# Editing a helical minibinder against an RXLR effector WY-domain protein

The surface covered by the binder was a mostly helical patch, where a tryptophan, a phenylalanine and a tyrosine lay among charged side chains. It belonged to an RXLR phytopathogen effector WY-domain-containing protein from Alphaproteobacteria.

Target sequence: MSRARLLTLAARYVWWNPPEKVLSDQLDKLTVNVMEMGTWEDAGALLAEIGRDRFLAVLKAPPAGAISSKSLAFWHYRLGLPGDPPKASKRVFQ

Starting minibinder, 91 residues: SRLLREIIRRLTIAEERLREVEDRPGFEEAREKFRKAASIFDRIMNSELFDFFDEEAEEGLEEEREEFERMVEEIFEALREANELIDELAQ

The binder's first helix lay against target Trp40, Phe74, Tyr77 and Arg78. Its second helix met Trp40 and Phe74 too, along with target Thr39, Glu41 and Lys70, and its third also reached Lys70.

All structures here were modelled, and every effect on binding came from a computed interface score rather than an experiment. Each mutant was made from, and compared with, the best design so far, called the parent.

## 1. Thr12 to Trp, Arg19 to Leu, Arg35 to Asn, Phe50 to Arg

In the starting binder, Thr12 grazed target Trp40 and Arg78, and Arg19 grazed target Gly44 and Ala48. Binder Arg35 formed a salt bridge with target Glu41, while Phe50 rested on target Lys70. Together the edits were predicted to be highly deleterious. No reliable bound arrangement emerged, so the cause could not be traced to particular contacts.

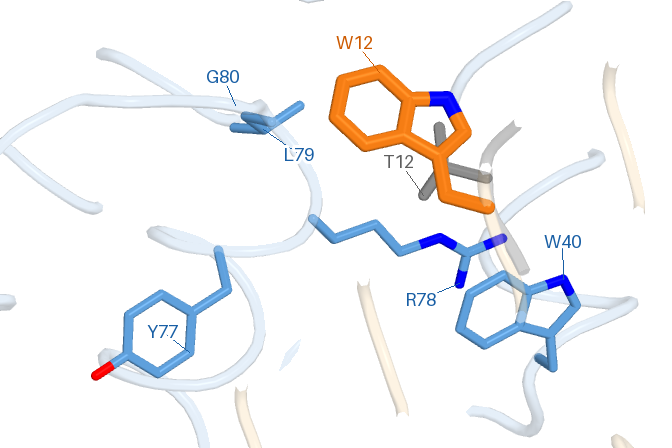
Binder Thr12 to Trp near target Trp40, Tyr77 and Arg78, with the old side chain gray, the new one orange and target residues blue. Each close-up shows one of several predicted models, with close polar atoms joined by dashes; a bond that most other predictions lack is treated as absent in the text.

## 2. Phe41 to Tyr

Phe41, on the binder's second helix, lay against target Trp40 and Phe74. Adding a hydroxyl to its ring was predicted to diminish binding sharply. Tyrosine kept both contacts, so a lost partner did not explain the result. The hydroxyl may have been crowded, or costly to bury among nonpolar rings.

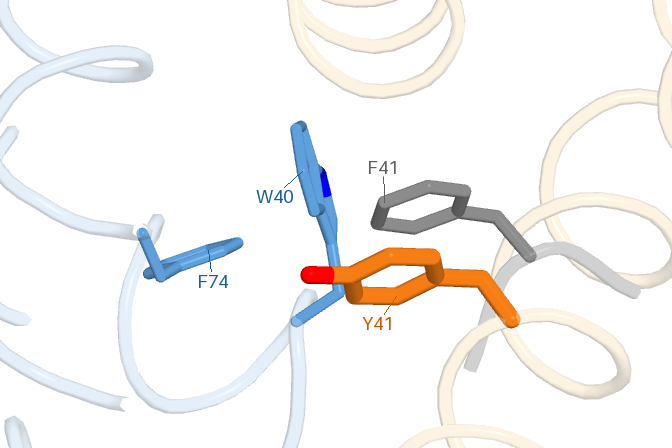
Binder Phe41 to Tyr beside target Trp40 and Phe74.

## 3. Leu4 to Met, Glu15 to Gln, Ala38 to Val, Met45 to Ser

Binder Leu4 touched target Tyr77, Ala38 touched target Trp40, and Met45 met target Lys70 and Phe74. Binder Glu15 lay against Trp40, hydrogen-bonded to it and paired with target Arg78. This mutant was far inferior by the score.

Gln15 kept only the hydrogen bond, Ser45 made no lasting contact, and binder Phe34 left Trp40. These losses probably outweighed the contact Met4 gained with Phe74 and a new salt bridge from binder Asp51 to Lys70.

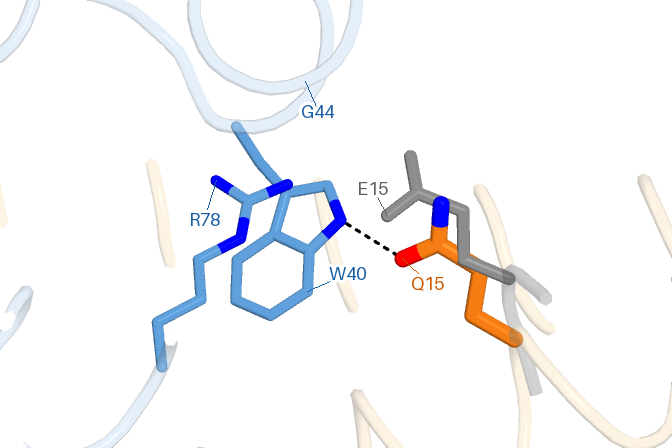
Binder Glu15 to Gln with target Trp40, Gly44 and Arg78.

## 4. Met45 to Asp

From the binder's second helix, Met45 leaned on target Lys70 and Phe74, and its backbone hydrogen-bonded to Lys70. The edit was expected to hurt. Asp45 gained a salt bridge with Lys70 but gave up methionine's packing, while binder Ser1 and Leu4 left target Tyr77 and binder Phe50 left Lys70. An added charge pair apparently could not replace the nonpolar contact.

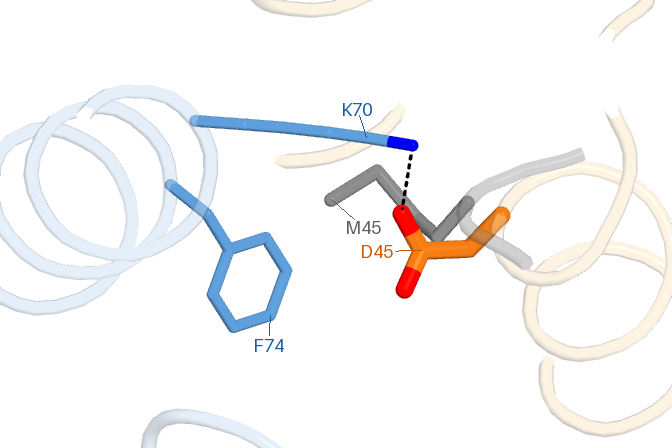
Binder Met45 to Asp beside target Lys70 and Phe74.

## 5. Ser1 to His, Leu11 to Met, Thr12 to Glu, Asp42 to Lys

The backbone of binder Ser1 hydrogen-bonded to target Tyr77, Leu11 rested on target Trp40, and Thr12 made only glancing contact. Binder Asp42 lay against target Thr39 and Trp40 and hydrogen-bonded to the latter's backbone. The combination was predicted to be neutral, and the parent was kept.

Lys42 bonded instead to the backbone of target Gly38, and binder Ile8 and Ala38 lost Trp40. Meanwhile Glu12 settled against Trp40 and formed a salt bridge with target Arg78, so gains may have offset losses.

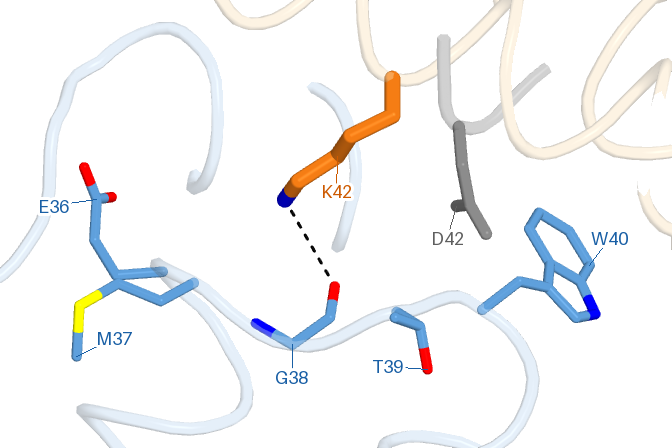
Binder Asp42 to Lys near target Gly38, Thr39 and Trp40.

## 6. Ser1 to Asn, Arg19 to Glu, Arg35 to Tyr, Asp42 to Arg

Binder Ser1 and Asp42 hydrogen-bonded to target Tyr77 and Trp40 respectively, Arg35 paired with target Glu41, and Arg19 sat at the interface's edge. Replacing all four was predicted to be very harmful.

Tyr35 touched Glu41 but could not pair with its charge. Arg42 bonded to the backbone of target Glu36 and Gly38, and binder Ile8 lost Trp40. Unlike the previous mutant, this one gained no salt bridge and gave one up, which may explain the difference.

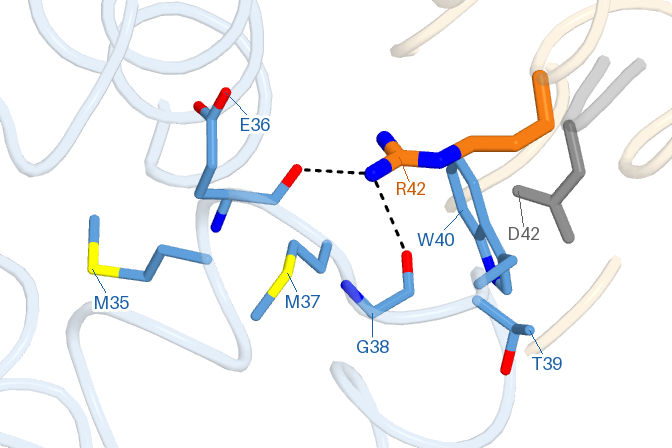
Binder Asp42 to Arg alongside target Met35 through Trp40.

## 7. Ser1 to Asn, Leu4 to Val, Ile8 to Val, Glu15 to Thr

Binder Ser1 and Leu4 met target Tyr77, while Ile8 sat among target Trp40, Phe74, Tyr77 and Arg78. Binder Glu15 also engaged Trp40 and Arg78. By the score, the mutant was greatly inferior. It could not be placed on the target with confidence, leaving no contacts to interpret. Shortening three side chains along the first helix plausibly removed too much of its binding face.

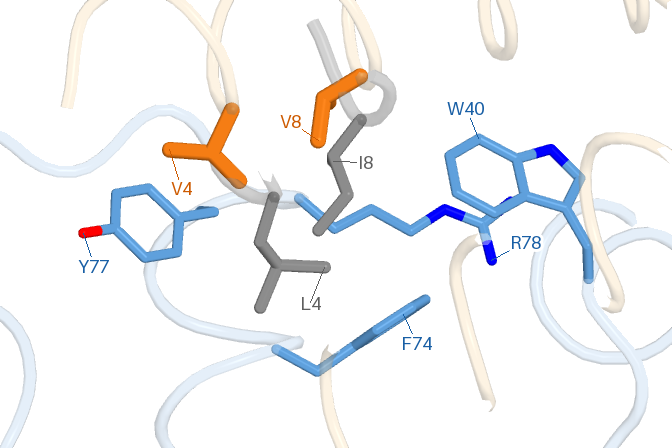
Binder Ile8 to Val and Leu4 to Val with target Trp40, Phe74, Tyr77 and Arg78.

## 8. Phe41 to Leu

The ring of binder Phe41 contacted both Trp40 and Phe74 of the target. Exchanging it for leucine was predicted to boost binding, and this mutant became the parent.

Leu41 packed against Trp40 alone, so the gain did not come from additional partners. Taken with the tyrosine result, it suggested a tight space that accommodated a smaller aliphatic side chain more easily than a rigid ring.

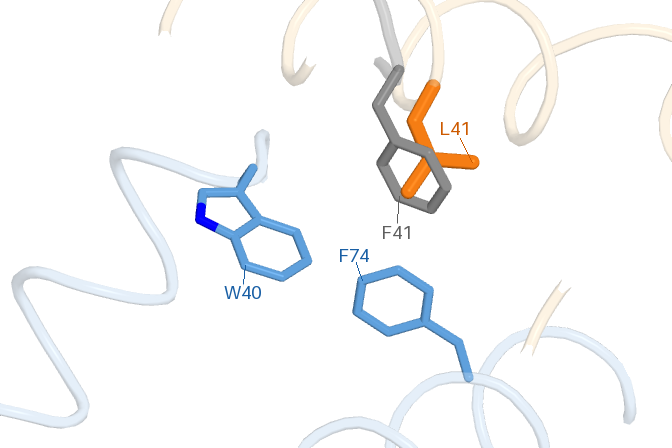
Binder Phe41 to Leu beside target Trp40 and Phe74.

## 9. Thr12 to Val, Asn46 to Ser, Glu59 to Gly, Leu61 to Ser

In the new parent, binder Thr12 just brushed target Trp40, and Asn46 brushed target Lys70. Glu59 and Leu61 lay in a binder loop without lasting target contact. The set was predicted to be beneficial, and all four edits were carried forward alongside Leu41.

Val12 now nestled against target Trp40 and Arg78, while the other positions gained nothing. Valine has threonine's shape with a methyl in place of the hydroxyl, which should suit a tryptophan ring and an arginine's hydrocarbon stem. It was the likeliest contributor, although it was never tested alone.

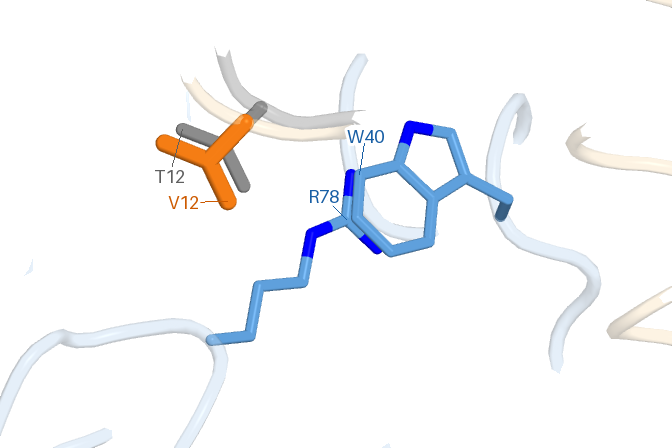
Binder Thr12 to Val beside target Trp40 and Arg78.

## 10. Asp42 to Asn

On the binder's second helix, Asp42 touched target Thr39 and Trp40 and hydrogen-bonded to the Trp40 backbone. Its conversion to an amide was expected to hurt badly. Asn42 merely skimmed target Gly38, and binder Ile8 lost Trp40. A carboxylate is a strong acceptor for a backbone NH, and the similarly sized neutral group apparently could not hold that position.

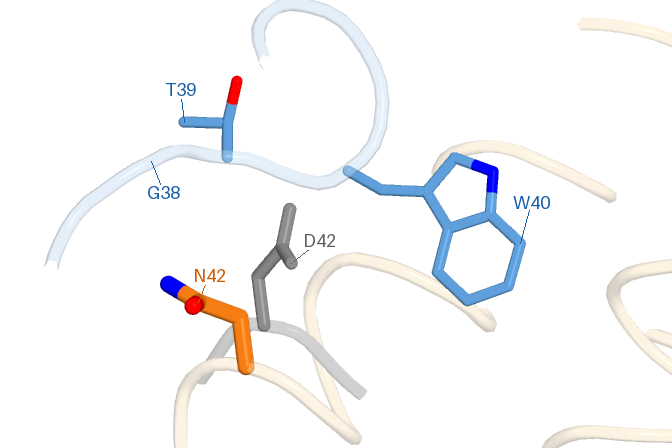
Binder Asp42 to Asn near target Gly38, Thr39 and Trp40.

## 11. Val12 to Ile, Glu15 to Asp, Phe52 to Leu, Ser61 to Phe

Binder Val12 and Glu15 both engaged target Trp40 and Arg78, whereas Phe52 and Ser61 had no regular partner on the target. These edits were predicted to diminish binding greatly.

Ile12 kept valine's contacts. Asp15 still hydrogen-bonded to Trp40 but lost its packing and the Arg78 salt bridge, and binder Asp42 lost its bond to the target backbone. Aspartate was probably too short at position 15, though the other edits may have contributed.

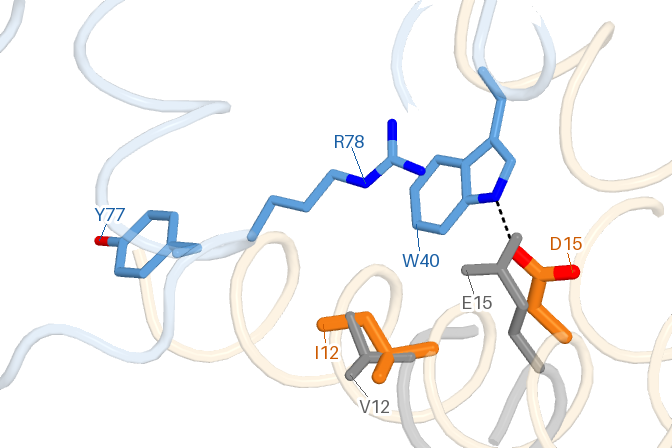
Binder Val12 to Ile and Glu15 to Asp with target Trp40, Tyr77 and Arg78.

## 12. Leu4 to Met

Near the start of the binder's first helix, Leu4 rested on target Tyr77. Methionine was predicted to be harmless but brought no advantage, so leucine stayed. Met4 reached target Phe74 as well as Tyr77. The cost of ordering a more flexible side chain may have cancelled the extra contact.

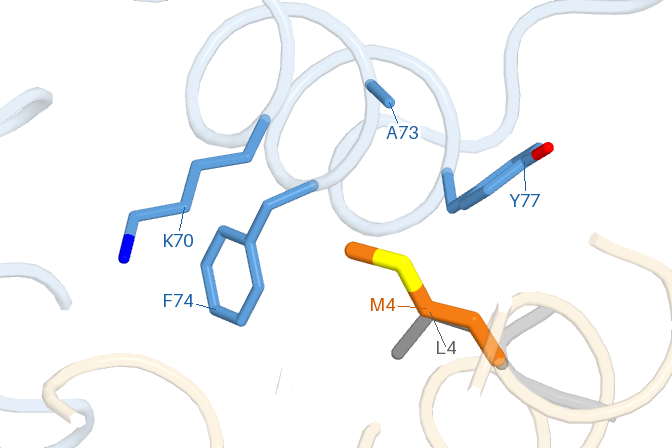
Binder Leu4 to Met near target Lys70, Ala73, Phe74 and Tyr77.

## 13. Leu11 to Glu, Ala38 to Gly, Leu41 to Arg, Asp42 to Glu

All four of these binder residues lay against target Trp40 in the parent. The mutant was inferior by the score. Glu11 stayed on Trp40, but Gly38 lost contact, Arg41 shifted to target Phe74, and Glu42 only grazed Trp40, without the backbone hydrogen bond. Binder Ile8 also left Trp40, and Met45 left Phe74. Disrupting the largely nonpolar enclosure of the tryptophan was a likely cause.

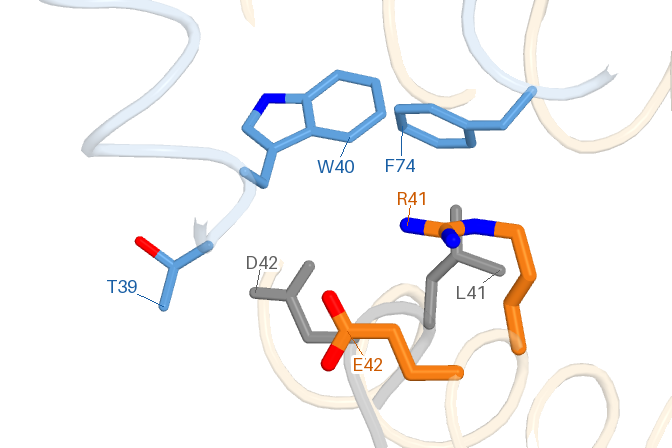
Binder Leu41 to Arg and Asp42 to Glu with target Thr39, Trp40 and Phe74.

## 14. Leu11 to Met, Val12 to Leu, Glu15 to Tyr, Phe34 to Met

These four binder residues also touched target Trp40, with Val12 and Glu15 extending to target Arg78. Their joint replacement was predicted to be deleterious.

Met11 and Leu12 preserved their predecessors' contacts, but Met34 had no stable partner. Tyr15 lay on Trp40 and hydrogen-bonded to target Glu41, giving up glutamate's bonds to Trp40 and Arg78. The losses at positions 15 and 34 offered the simplest explanation.

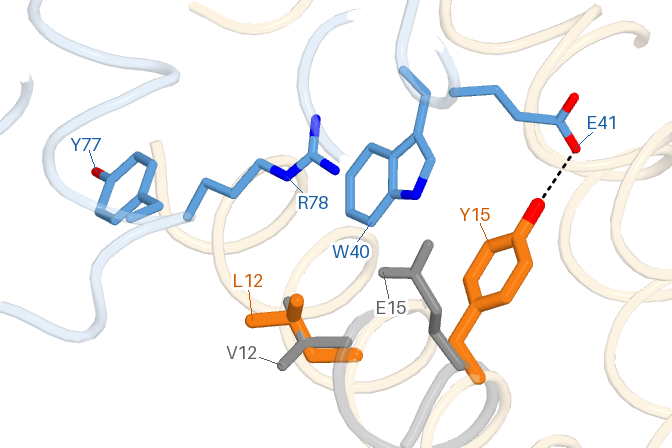
Binder Val12 to Leu and Glu15 to Tyr with target Trp40, Glu41, Tyr77 and Arg78.

## 15. Val12 to Asp, Glu22 to Ile, Arg43 to Glu, Glu77 to Lys

Of these binder residues, only Val12 consistently touched the target, at Trp40 and Arg78. The edits were predicted to be severely harmful. Asp12 kept Trp40 but lost Arg78 despite their opposite charges, and binder Arg35 lost its salt bridge with target Glu41.

Glutamate at position 12 had reached Arg78 in mutant 5, so the shorter acid may have left its charge unpaired. Indirect effects of the other three edits could not be excluded.

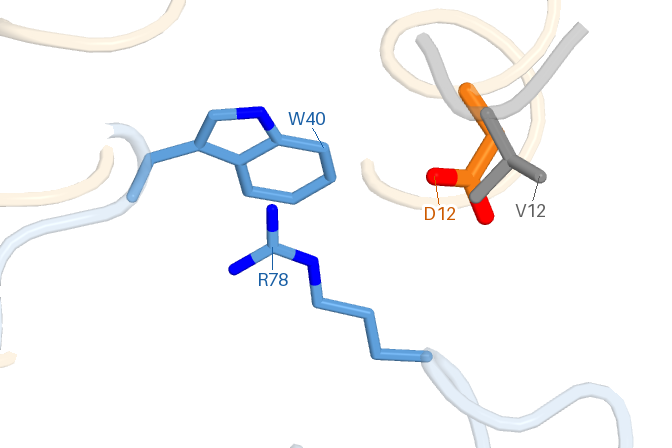
Binder Val12 to Asp beside target Trp40 and Arg78.

## 16. Leu4 to Val, Ile8 to Val, Glu15 to Gln, Leu41 to Phe

Binder Leu4 met target Tyr77, and Ile8 spanned target Trp40, Phe74, Tyr77 and Arg78. Binder Glu15 held Trp40 and Arg78, while Leu41 touched Trp40. The score rated this mutant far inferior to the parent.

Val8, Gln15 and Phe41 all failed to pack against Trp40, and Gln15 kept its hydrogen bond but lacked the salt bridge. A looser fit around the tryptophan probably added to the cost of undoing the earlier leucine edit.

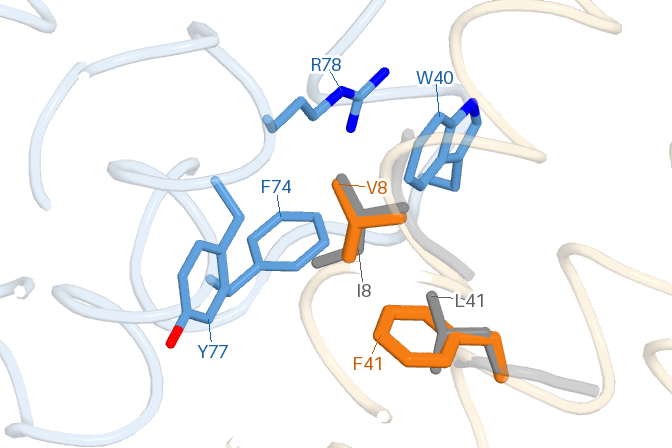
Binder Ile8 to Val and Leu41 to Phe with target Trp40, Phe74, Tyr77 and Arg78.

## 17. Arg35 to Lys

Arg35, on the binder's second helix, formed a salt bridge with target Glu41. The swap was predicted to be neutral and was not carried forward. Lys35 made the same bridge, suggesting that positive charge mattered more here than the group carrying it.

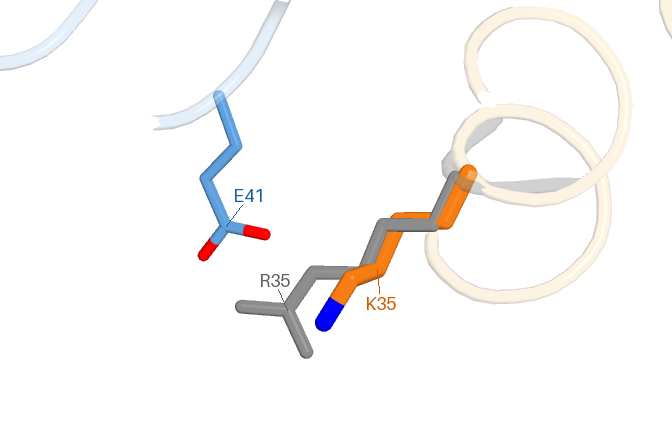
Binder Arg35 to Lys beside target Glu41.

## 18. Leu41 to Val

Binder Leu41 sat against target Trp40. Shortening it was expected neither to help nor to hurt, and the parent remained. Val41 lost Trp40 and only skimmed target Phe74. This implied that leucine's advantage over phenylalanine came more from removing the ring than from its own packing.

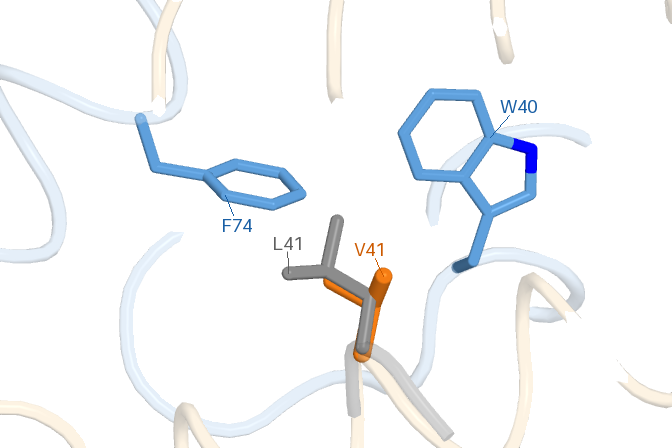
Binder Leu41 to Val beside target Trp40 and Phe74.

## The best design and what the target wanted

Mutant 9 was the best design overall: SRLLREIIRRLVIAEERLREVEDRPGFEEAREKFRKAASILDRIMSSELFDFFDEEAEGGSEEEREEFERMVEEIFEALREANELIDELAQ

It carried Phe41 to Leu together with Thr12 to Val, Asn46 to Ser, Glu59 to Gly and Leu61 to Ser. It was far superior to the starting design by the score, and its interface was modelled with confidence.

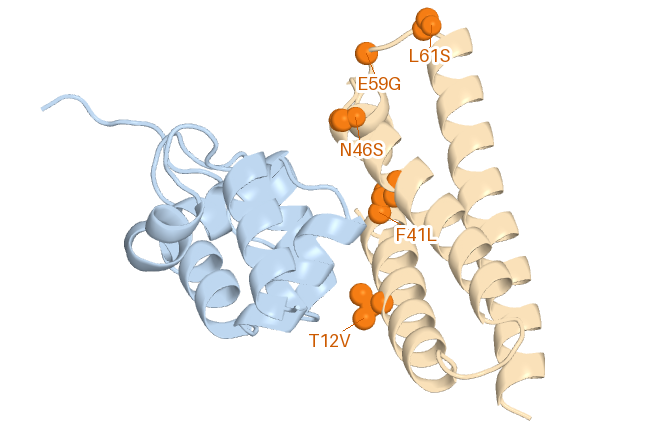
The final complex, with the target pale blue, the binder pale orange and side chains that differ from the start as orange spheres.

The predictions favored a nonpolar enclosure for target Trp40, built from binder Ile8, Leu11, Val12, Phe34, Ala38 and Leu41. Position 41 did best with leucine or valine. Binder Leu4 (or methionine), Arg5 and Ile8 covered target Tyr77, while hydrophobic Met45 covered target Phe74 and, with binder Phe50, target Lys70.

Around that core, they favored three charged binder residues: Asp42 for the backbone of target Trp40, Glu15 for target Trp40 and Arg78, and arginine or lysine at position 35 for target Glu41. Every mutant that replaced Glu15 was inferior by the score, although each carried other edits too.

The clearest things to avoid, according to single-edit predictions, were an aromatic ring at binder position 41, especially tyrosine, asparagine at 42 and aspartate at 45. With less certainty, the combined edits argued against shortening Ile8, placing aspartate at 12, or changing the length or charge of Glu15.